# Mutating a minibinder against a STAS domain protein

A phenylalanine on a loop, with glycines close by, offers its aromatic ring at the binding site of this target, a STAS domain-containing protein from Streptomycetaceae. The binder has 67 residues and faces the site with its first two helices.

Target sequence: MYWDSAECDGVGVLQLFGFLGRQDAHRFEGAVDWVRSRCKGPLVLDMSGLLGWSAAGEAAVVRAAGDSLAVCGLRERPAPLLAAHEAVIRIYPDLPSAVAHLASDARSRAEVSRPAGGVH

Starting binder: MSRLEYMKELVRRVLREFVDEITEEEFREYLSQTAKYFLGTEEWAEFKPFYEEILEEFRRIKARRAA

Here is the predicted structure of the unmutated complex.
């Protein structure tokens, strides 16, 4: 497994490539931590570059999800453990869909939570 | 390309590119999860012999490298 990162409209993106298995779990969790430390917005995991994954690989994704994680790029491949964790994992068909939804959501929250402008 | 042919090609690439990085147990787990997707479908007739062949090929490569 290897990875790359990007940021689109305040949304962090972690792109995975190769095979995500038991041996990759520690490195994958480190990659998630790294992207989260650099991007304070929501995070999307793009699995479209992976050739495959094992149940141990899915378990690593679930462990790294925290409060929430968006996932895309499954392309109708079986990911039953991810599907069973709807409370923290949101599945999107592709990266543009995930980014568009999460960027819109983050924008709405910023507007509602925005402190009042200076009184002076 | 059909879903069946797509999945077979991905499995072949996993074998070719990752045989040295994954165990037989993990490869069987990966194959088993993929096979469940075709169980009870018309596609199973083609996937089952592929599953058996690719697992045996994985075992042969591992045996050669252990020797």
């Amino acid at each position: 497994m290897y990875w790359d990162s990007a940021e689109c409209d305040g949304v962090g993106v972690l792109q995975l490539f190769g095979f995500l298995g038991r041996q990759d779990a520690h490195r994958f969790e480190g990659a998630v931590d790294w992207v989260r430390s650099r991007c304070k917005g929501p995070l999307v995991l793009d699995m479209s570059g992976l050739l495959g994954w094992s149940a141990a690989g899915e378990a690593a994704v679930v462990r790294a999800a925290g409060d929430s994680l968006a996932v895309c790029g499954l392309r109708e491949r079986p990911a039953p453990l991810l599907a069973a964790h709807e409370a923290v994992i949101r599945i999107y068909p592709d990266l543009p869909s995930a980014v568009a939804h999460l960027a819109s959501d983050a924008r709405s929250r910023a507007e509602v939570s925005r402190p009042a402008g200076g009184v002076h | 390309m059909s879903r069946l042919e797509y999945m077979k090609e991905l499995v072949r690439r996993v074998l070719r590119e990752f045989v040295d990085e994954i165990t037989e147990e993990e490869f069987r787990e990966y194959l088993s999860q993929t096979a469940k997707y075709f169980l009870g479908t018309e596609e199973w007739a083609e996937f089952k012999p592929f599953y058996e062949e690719i697992l045996e090929e994985f075992r042969r490569i591992k045996a050669r490298r252990a020797a």

Every structure and binding effect described here is computed, not measured.

## 1. E21Q

Problem: Is the E21Q mutant predicted to be a stronger or a weaker binder than the starting design?

Solution: Neither; it is about equivalent, and the starting design stays. In helix 1, binder E21 makes a backbone hydrogen bond to target Q23, whereas glutamine only grazes target M1 and Q23. That bond appears dispensable.

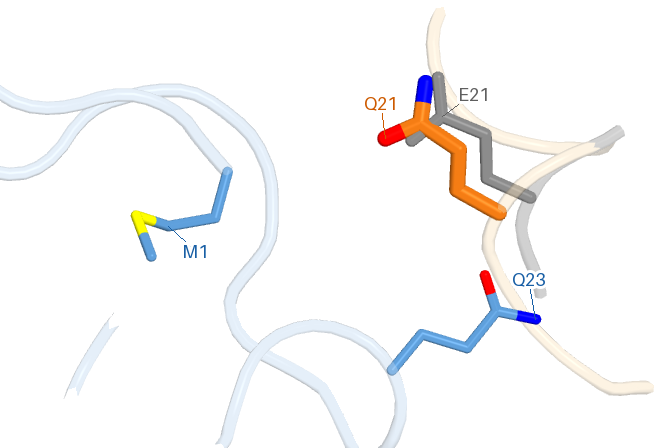
E21Q near target M1 and Q23, with the old side chain gray, the new one orange and target residues blue. In every panel, a dashed line is a polar contact in that particular model; only those that persist from model to model count as bonds in the text.

## 2. Q33I

Problem: Suppose Q33I is introduced. What happens to binding?

Solution: Predicted binding increases, and Q33I is carried forward. The glutamine in helix 2 rests against target P80, while isoleucine also reaches A55 and P78. A branched hydrocarbon probably suits this nonpolar patch better than an amide. Binder E29 also gains a salt bridge to target R22.

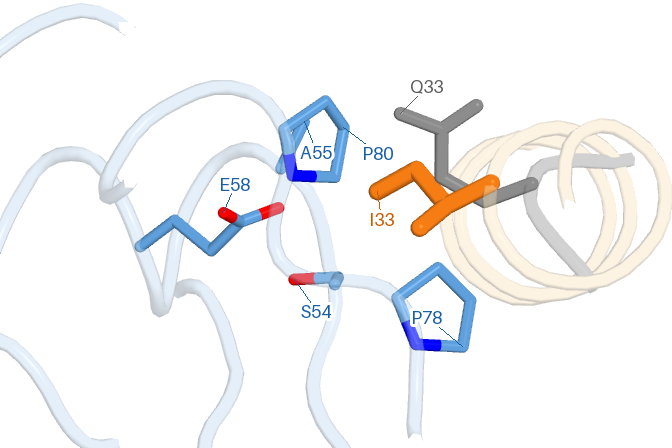
Q33I with target A55, P78 and P80.

## 3. Y6Q

Problem: Does Y6Q give stronger binding than the best design so far?

Solution: No, predicted binding weakens, so Y6 stays. This helix 1 tyrosine lies against target R77, while glutamine finds no lasting contact. The broad ring may offer arginine a better packing surface.

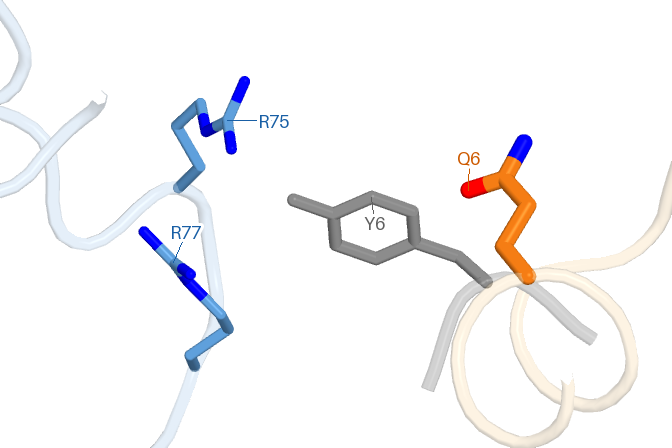
Y6Q near target R75 and R77.

## 4. I33K

Problem: Which better describes the I33K mutant, a stronger binder or a weaker one?

Solution: A far weaker one in the prediction, so I33 stays. Isoleucine covers target A55, P78 and P80, but the lysine mutant cannot be placed reliably. Burying a charge against that patch is probably costly.

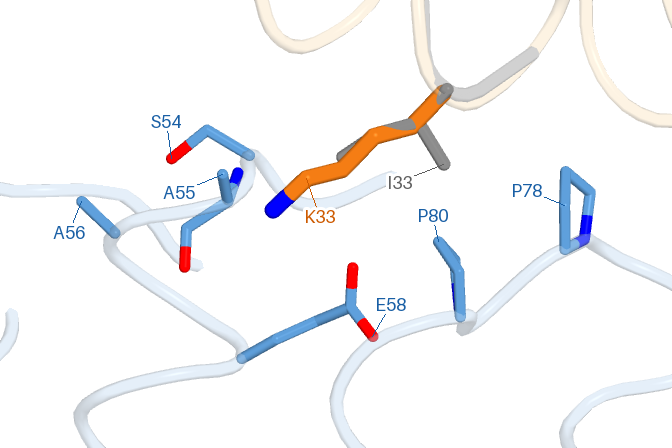
I33K overlaid on the earlier pose, near target A55, P78 and P80.

## 5. R13L/E29V

Problem: What happens when R13L and E29V are introduced together?

Solution: Predicted binding falls sharply, and neither is kept. Binder R13 in helix 1 leans on target L51, and binder E29 in helix 2 pairs with target R22. With both charges removed, no convincing binding arrangement emerges. This mutant cannot separate the two effects.

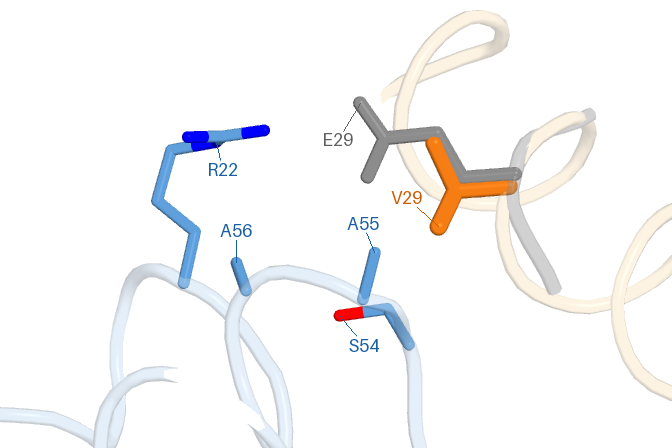
E29V overlaid on the earlier pose, near target R22, S54 and A55.

## 6. R13L

Problem: Does R13L alone strengthen binding?

Solution: No, predicted binding is far weaker, and R13 stays. Leucine might seem a natural partner for target L51, yet the mutant has no dependable pose. R13L is therefore enough to cause a large loss, leaving the effect of E29V unknown.

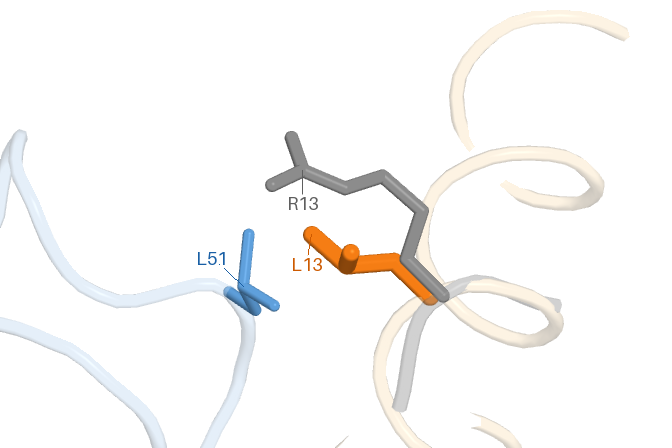
R13L overlaid on the earlier pose, beside target L51.

## 7. V14W/E21K

Problem: Is V14W/E21K a stronger or a weaker binder than the best design so far?

Solution: It is predicted to be much weaker and is discarded. In helix 1, V14 fits against target F19 and L51, and E21 bonds to target Q23. The mutant's placement is uncertain. Tryptophan may crowd the valine's space, although the charge reversal could also contribute.

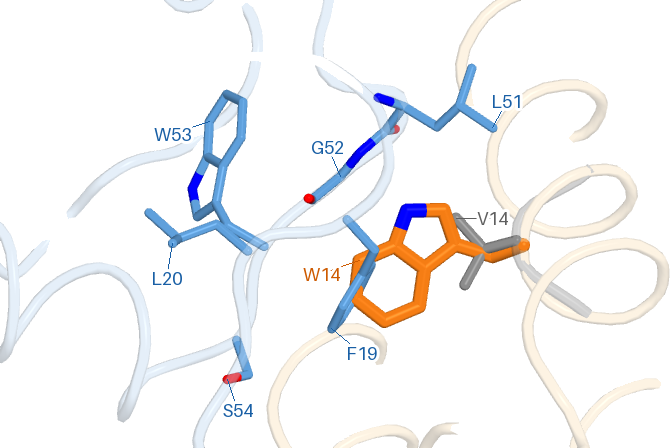
V14W overlaid on the earlier pose, near target F19, L51 and W53.

## 8. R13E

Problem: If R13E is introduced, how does binding respond?

Solution: Computed binding drops steeply, so R13 stays again. The contact with target L51 gives way to an unsettled complex. Since both leucine and glutamate fare badly, arginine's length or positive charge may matter, though its one packing partner does not explain why.

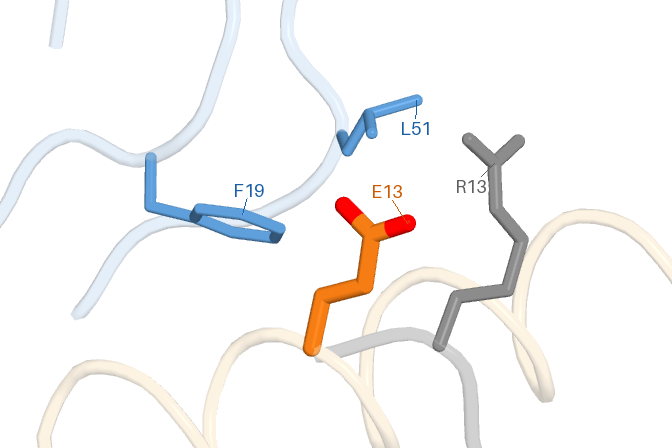
R13E with target F19 and L51.

## 9. E26D

Problem: Does E26D bring about stronger binding?

Solution: Yes, stronger binding is predicted, and E26D joins Q33I. Both acids at this helix 2 position hydrogen-bond to target S54 and the backbone of target R22. Aspartate, one carbon shorter, adds a salt bridge to R22, suggesting a better-placed charge.

Binder E25 also gains a salt bridge to target R22, and binder E29 now meets target S54. The gain comes even though binder Y6 leaves target R77 and binder E21 loses its bond to target Q23.

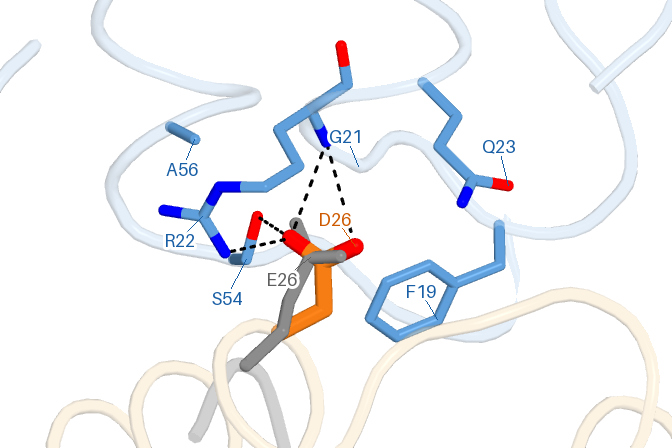
E26D with target G21, R22 and S54.

## 10. L10K

Problem: Which describes the L10K mutant, stronger or weaker?

Solution: Far weaker, by prediction, so L10 stays. In the best design so far, this helix 1 leucine touches target R77. Lysine holds no steady contact, and binder Y37 loses its hydrogen bonds to the backbone of target E76 and R77. Lost nonpolar packing is a plausible cause, perhaps worsened by charge repulsion.

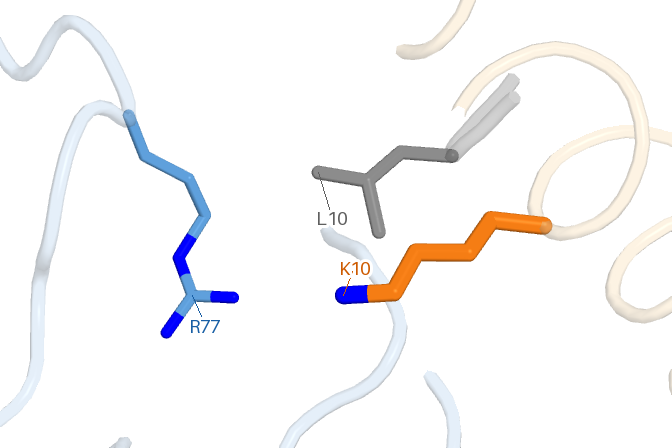
L10K beside target R77.

## 11. R13T/Y30I

Problem: Suppose R13T/Y30I is introduced. What happens to binding?

Solution: Modelled binding decreases greatly, and both are dropped. Binder R13 meets target L51, while Y30 in helix 2 spreads across target F19, G52 and W53. The mutant has no trustworthy pose. Losing the ring may hurt, but other R13 mutations are damaging alone, so Y30I cannot be singled out.

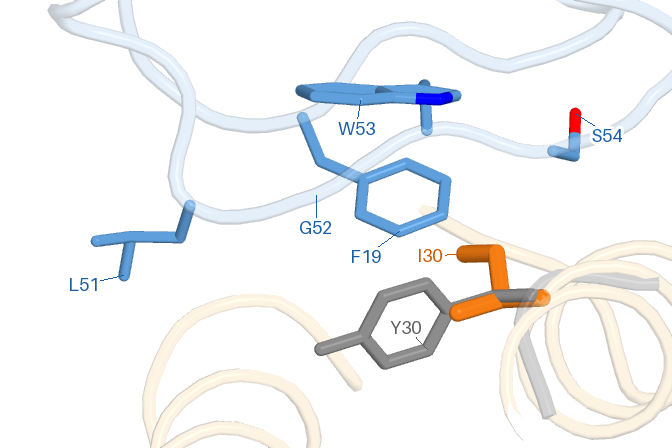
Y30I overlaid on the earlier pose, near target F19, G52 and W53.

## 12. M7L

Problem: Does M7L improve on the best design so far?

Solution: No, predicted binding roughly matches it, and M7 stays. From helix 1, methionine brushes target P78 and leucine brushes target R77. Binder Y37 again loses its bonds to the target backbone, this time without evident cost, so those bonds probably do not explain L10K.

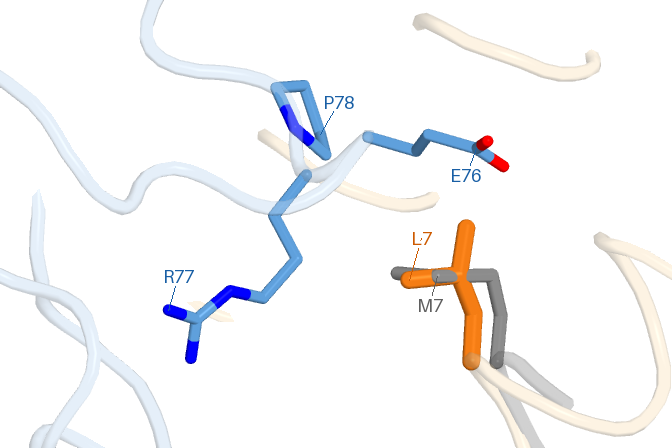
M7L near target E76, R77 and P78.

## 13. E25A

Problem: Is the E25A mutant a stronger binder or a weaker one?

Solution: Neither; predicted binding is about the same, and E25 stays. Alanine gives up this helix 2 salt bridge and scarcely reaches target R22. The bridge may be redundant because binder D26 and E29 lie by the same arginine.

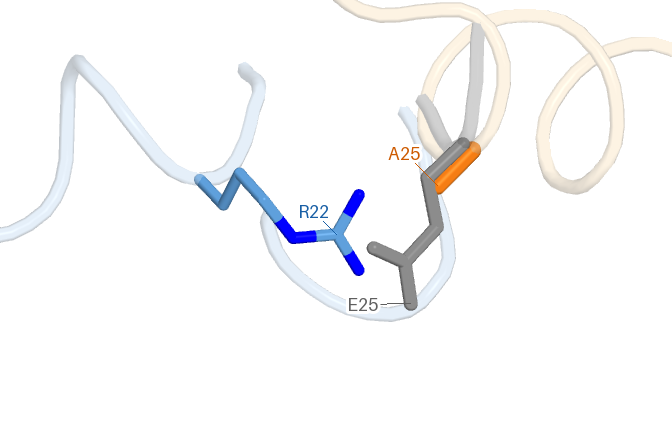
E25A beside target R22.

## 14. L10A

Problem: What happens to binding with L10A?

Solution: It is predicted to fall heavily, so L10 stays. Alanine loses the leucine's contact with target R77 without adding a charge. Taken with L10K, this suggests a need for nonpolar bulk, either to meet the target or to brace the binder's helices.

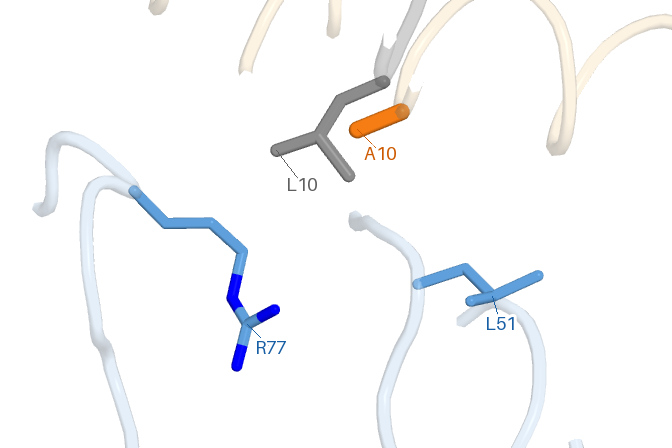
L10A near target L51 and R77.

## 15. D26Y

Problem: Does D26Y produce stronger binding?

Solution: No, computed binding weakens drastically, and D26 stays. Aspartate sits close to target G21 while bonding to target R22 and S54, whereas the tyrosine mutant cannot be positioned with confidence. A large neutral ring probably neither fits nor replaces the acid's bonds.

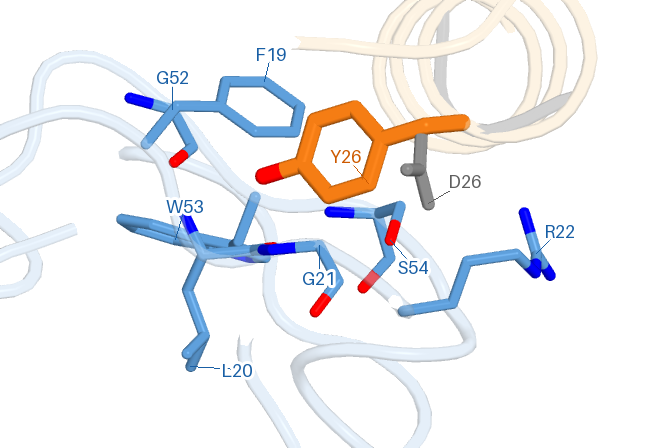
D26Y overlaid on the earlier pose, near target G21, R22 and S54.

## 16. F18E/Y37Q

Problem: Is F18E/Y37Q stronger or weaker than the best design so far?

Solution: It is predicted to be far stronger, and both mutations are carried forward. In helix 1, glutamate keeps the phenylalanine's contacts with target G18 and F19 but lets go of target L51, which binder E17 now touches. In helix 2, glutamine keeps target P78 but gives up the tyrosine's packing and hydrogen bonds with target E76 and R77.

Binder R3 now meets target E76 and bonds to its backbone. Removing two rings may let the helices settle differently, but neither mutation can be credited alone.

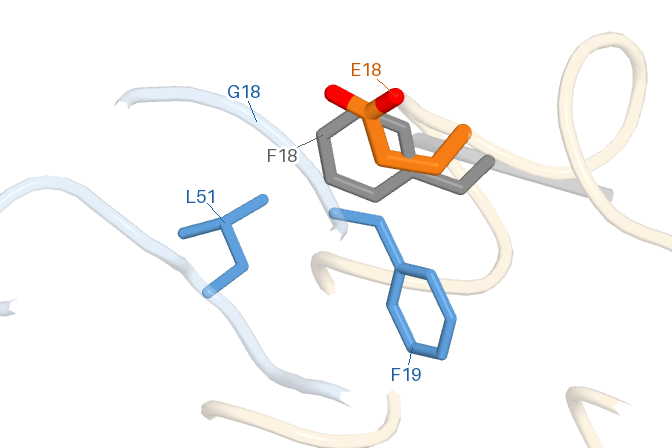
F18E with target G18, F19 and L51.

## 17. I33Y

Problem: If I33Y is introduced, what happens to binding?

Solution: Predicted binding decreases sharply, so I33 stays. Tyrosine keeps target A55 and P80 and adds a hydrogen bond to target E58, but loses target S54 and P78. Binder R3 loses its bond to target E76, while binder M7 and D26 part from target R77 and F19, respectively. The ring probably pushes the interface out of position, outweighing its new bond.

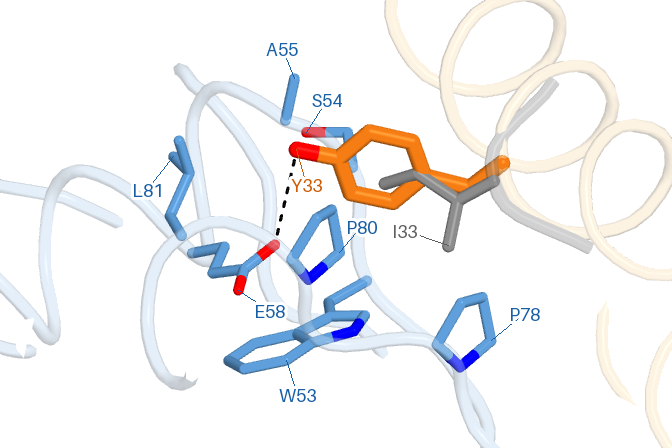
I33Y with target A55, E58, P78 and P80.

## What does this target want from a binder?

The best design overall carries F18E/E26D/Q33I/Y37Q. It is predicted to bind far better than the start, with a confidently modelled interface.

Final binder: MSRLEYMKELVRRVLREEVDEITEEDFREYLSITAKQFLGTEEWAEFKPFYEEILEEFRRIKARRAA

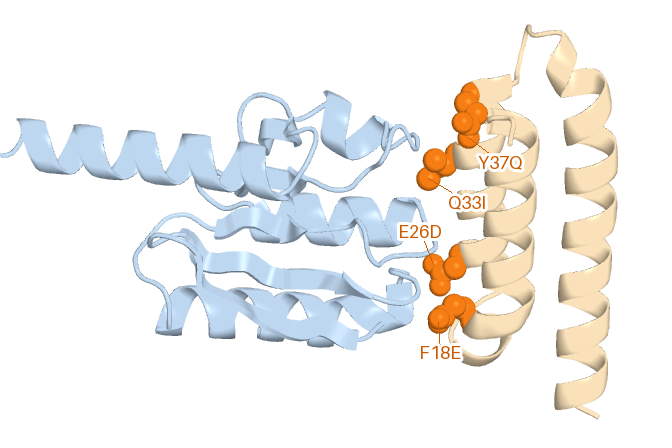
The final complex, with the target pale blue, the binder pale orange and the mutated side chains as orange spheres.

On helix 2, the predictions favor a short acid at binder position 26, bonding to target R22 and S54, and a compact hydrophobic side chain at 33, against target A55, P78 and P80. Between them, binder E29 pairs with target R22 and binder Y30 covers target F19, though neither is tested alone.

On helix 1, they favor leucine at 10 and arginine at 13, with V14 retained against target F19 and L51. Glutamate at 18 and glutamine at 37 in helix 2 are favored as a pair over the original aromatics. Tyrosine at 6 is preferred to glutamine, at least while it reaches target R77. Binder positions 7, 21 and 25 tolerate the single mutations tried.

The predictions argue against tyrosine at 26 or 33, lysine at 10 or 33, trimming L10 to alanine, and replacing R13.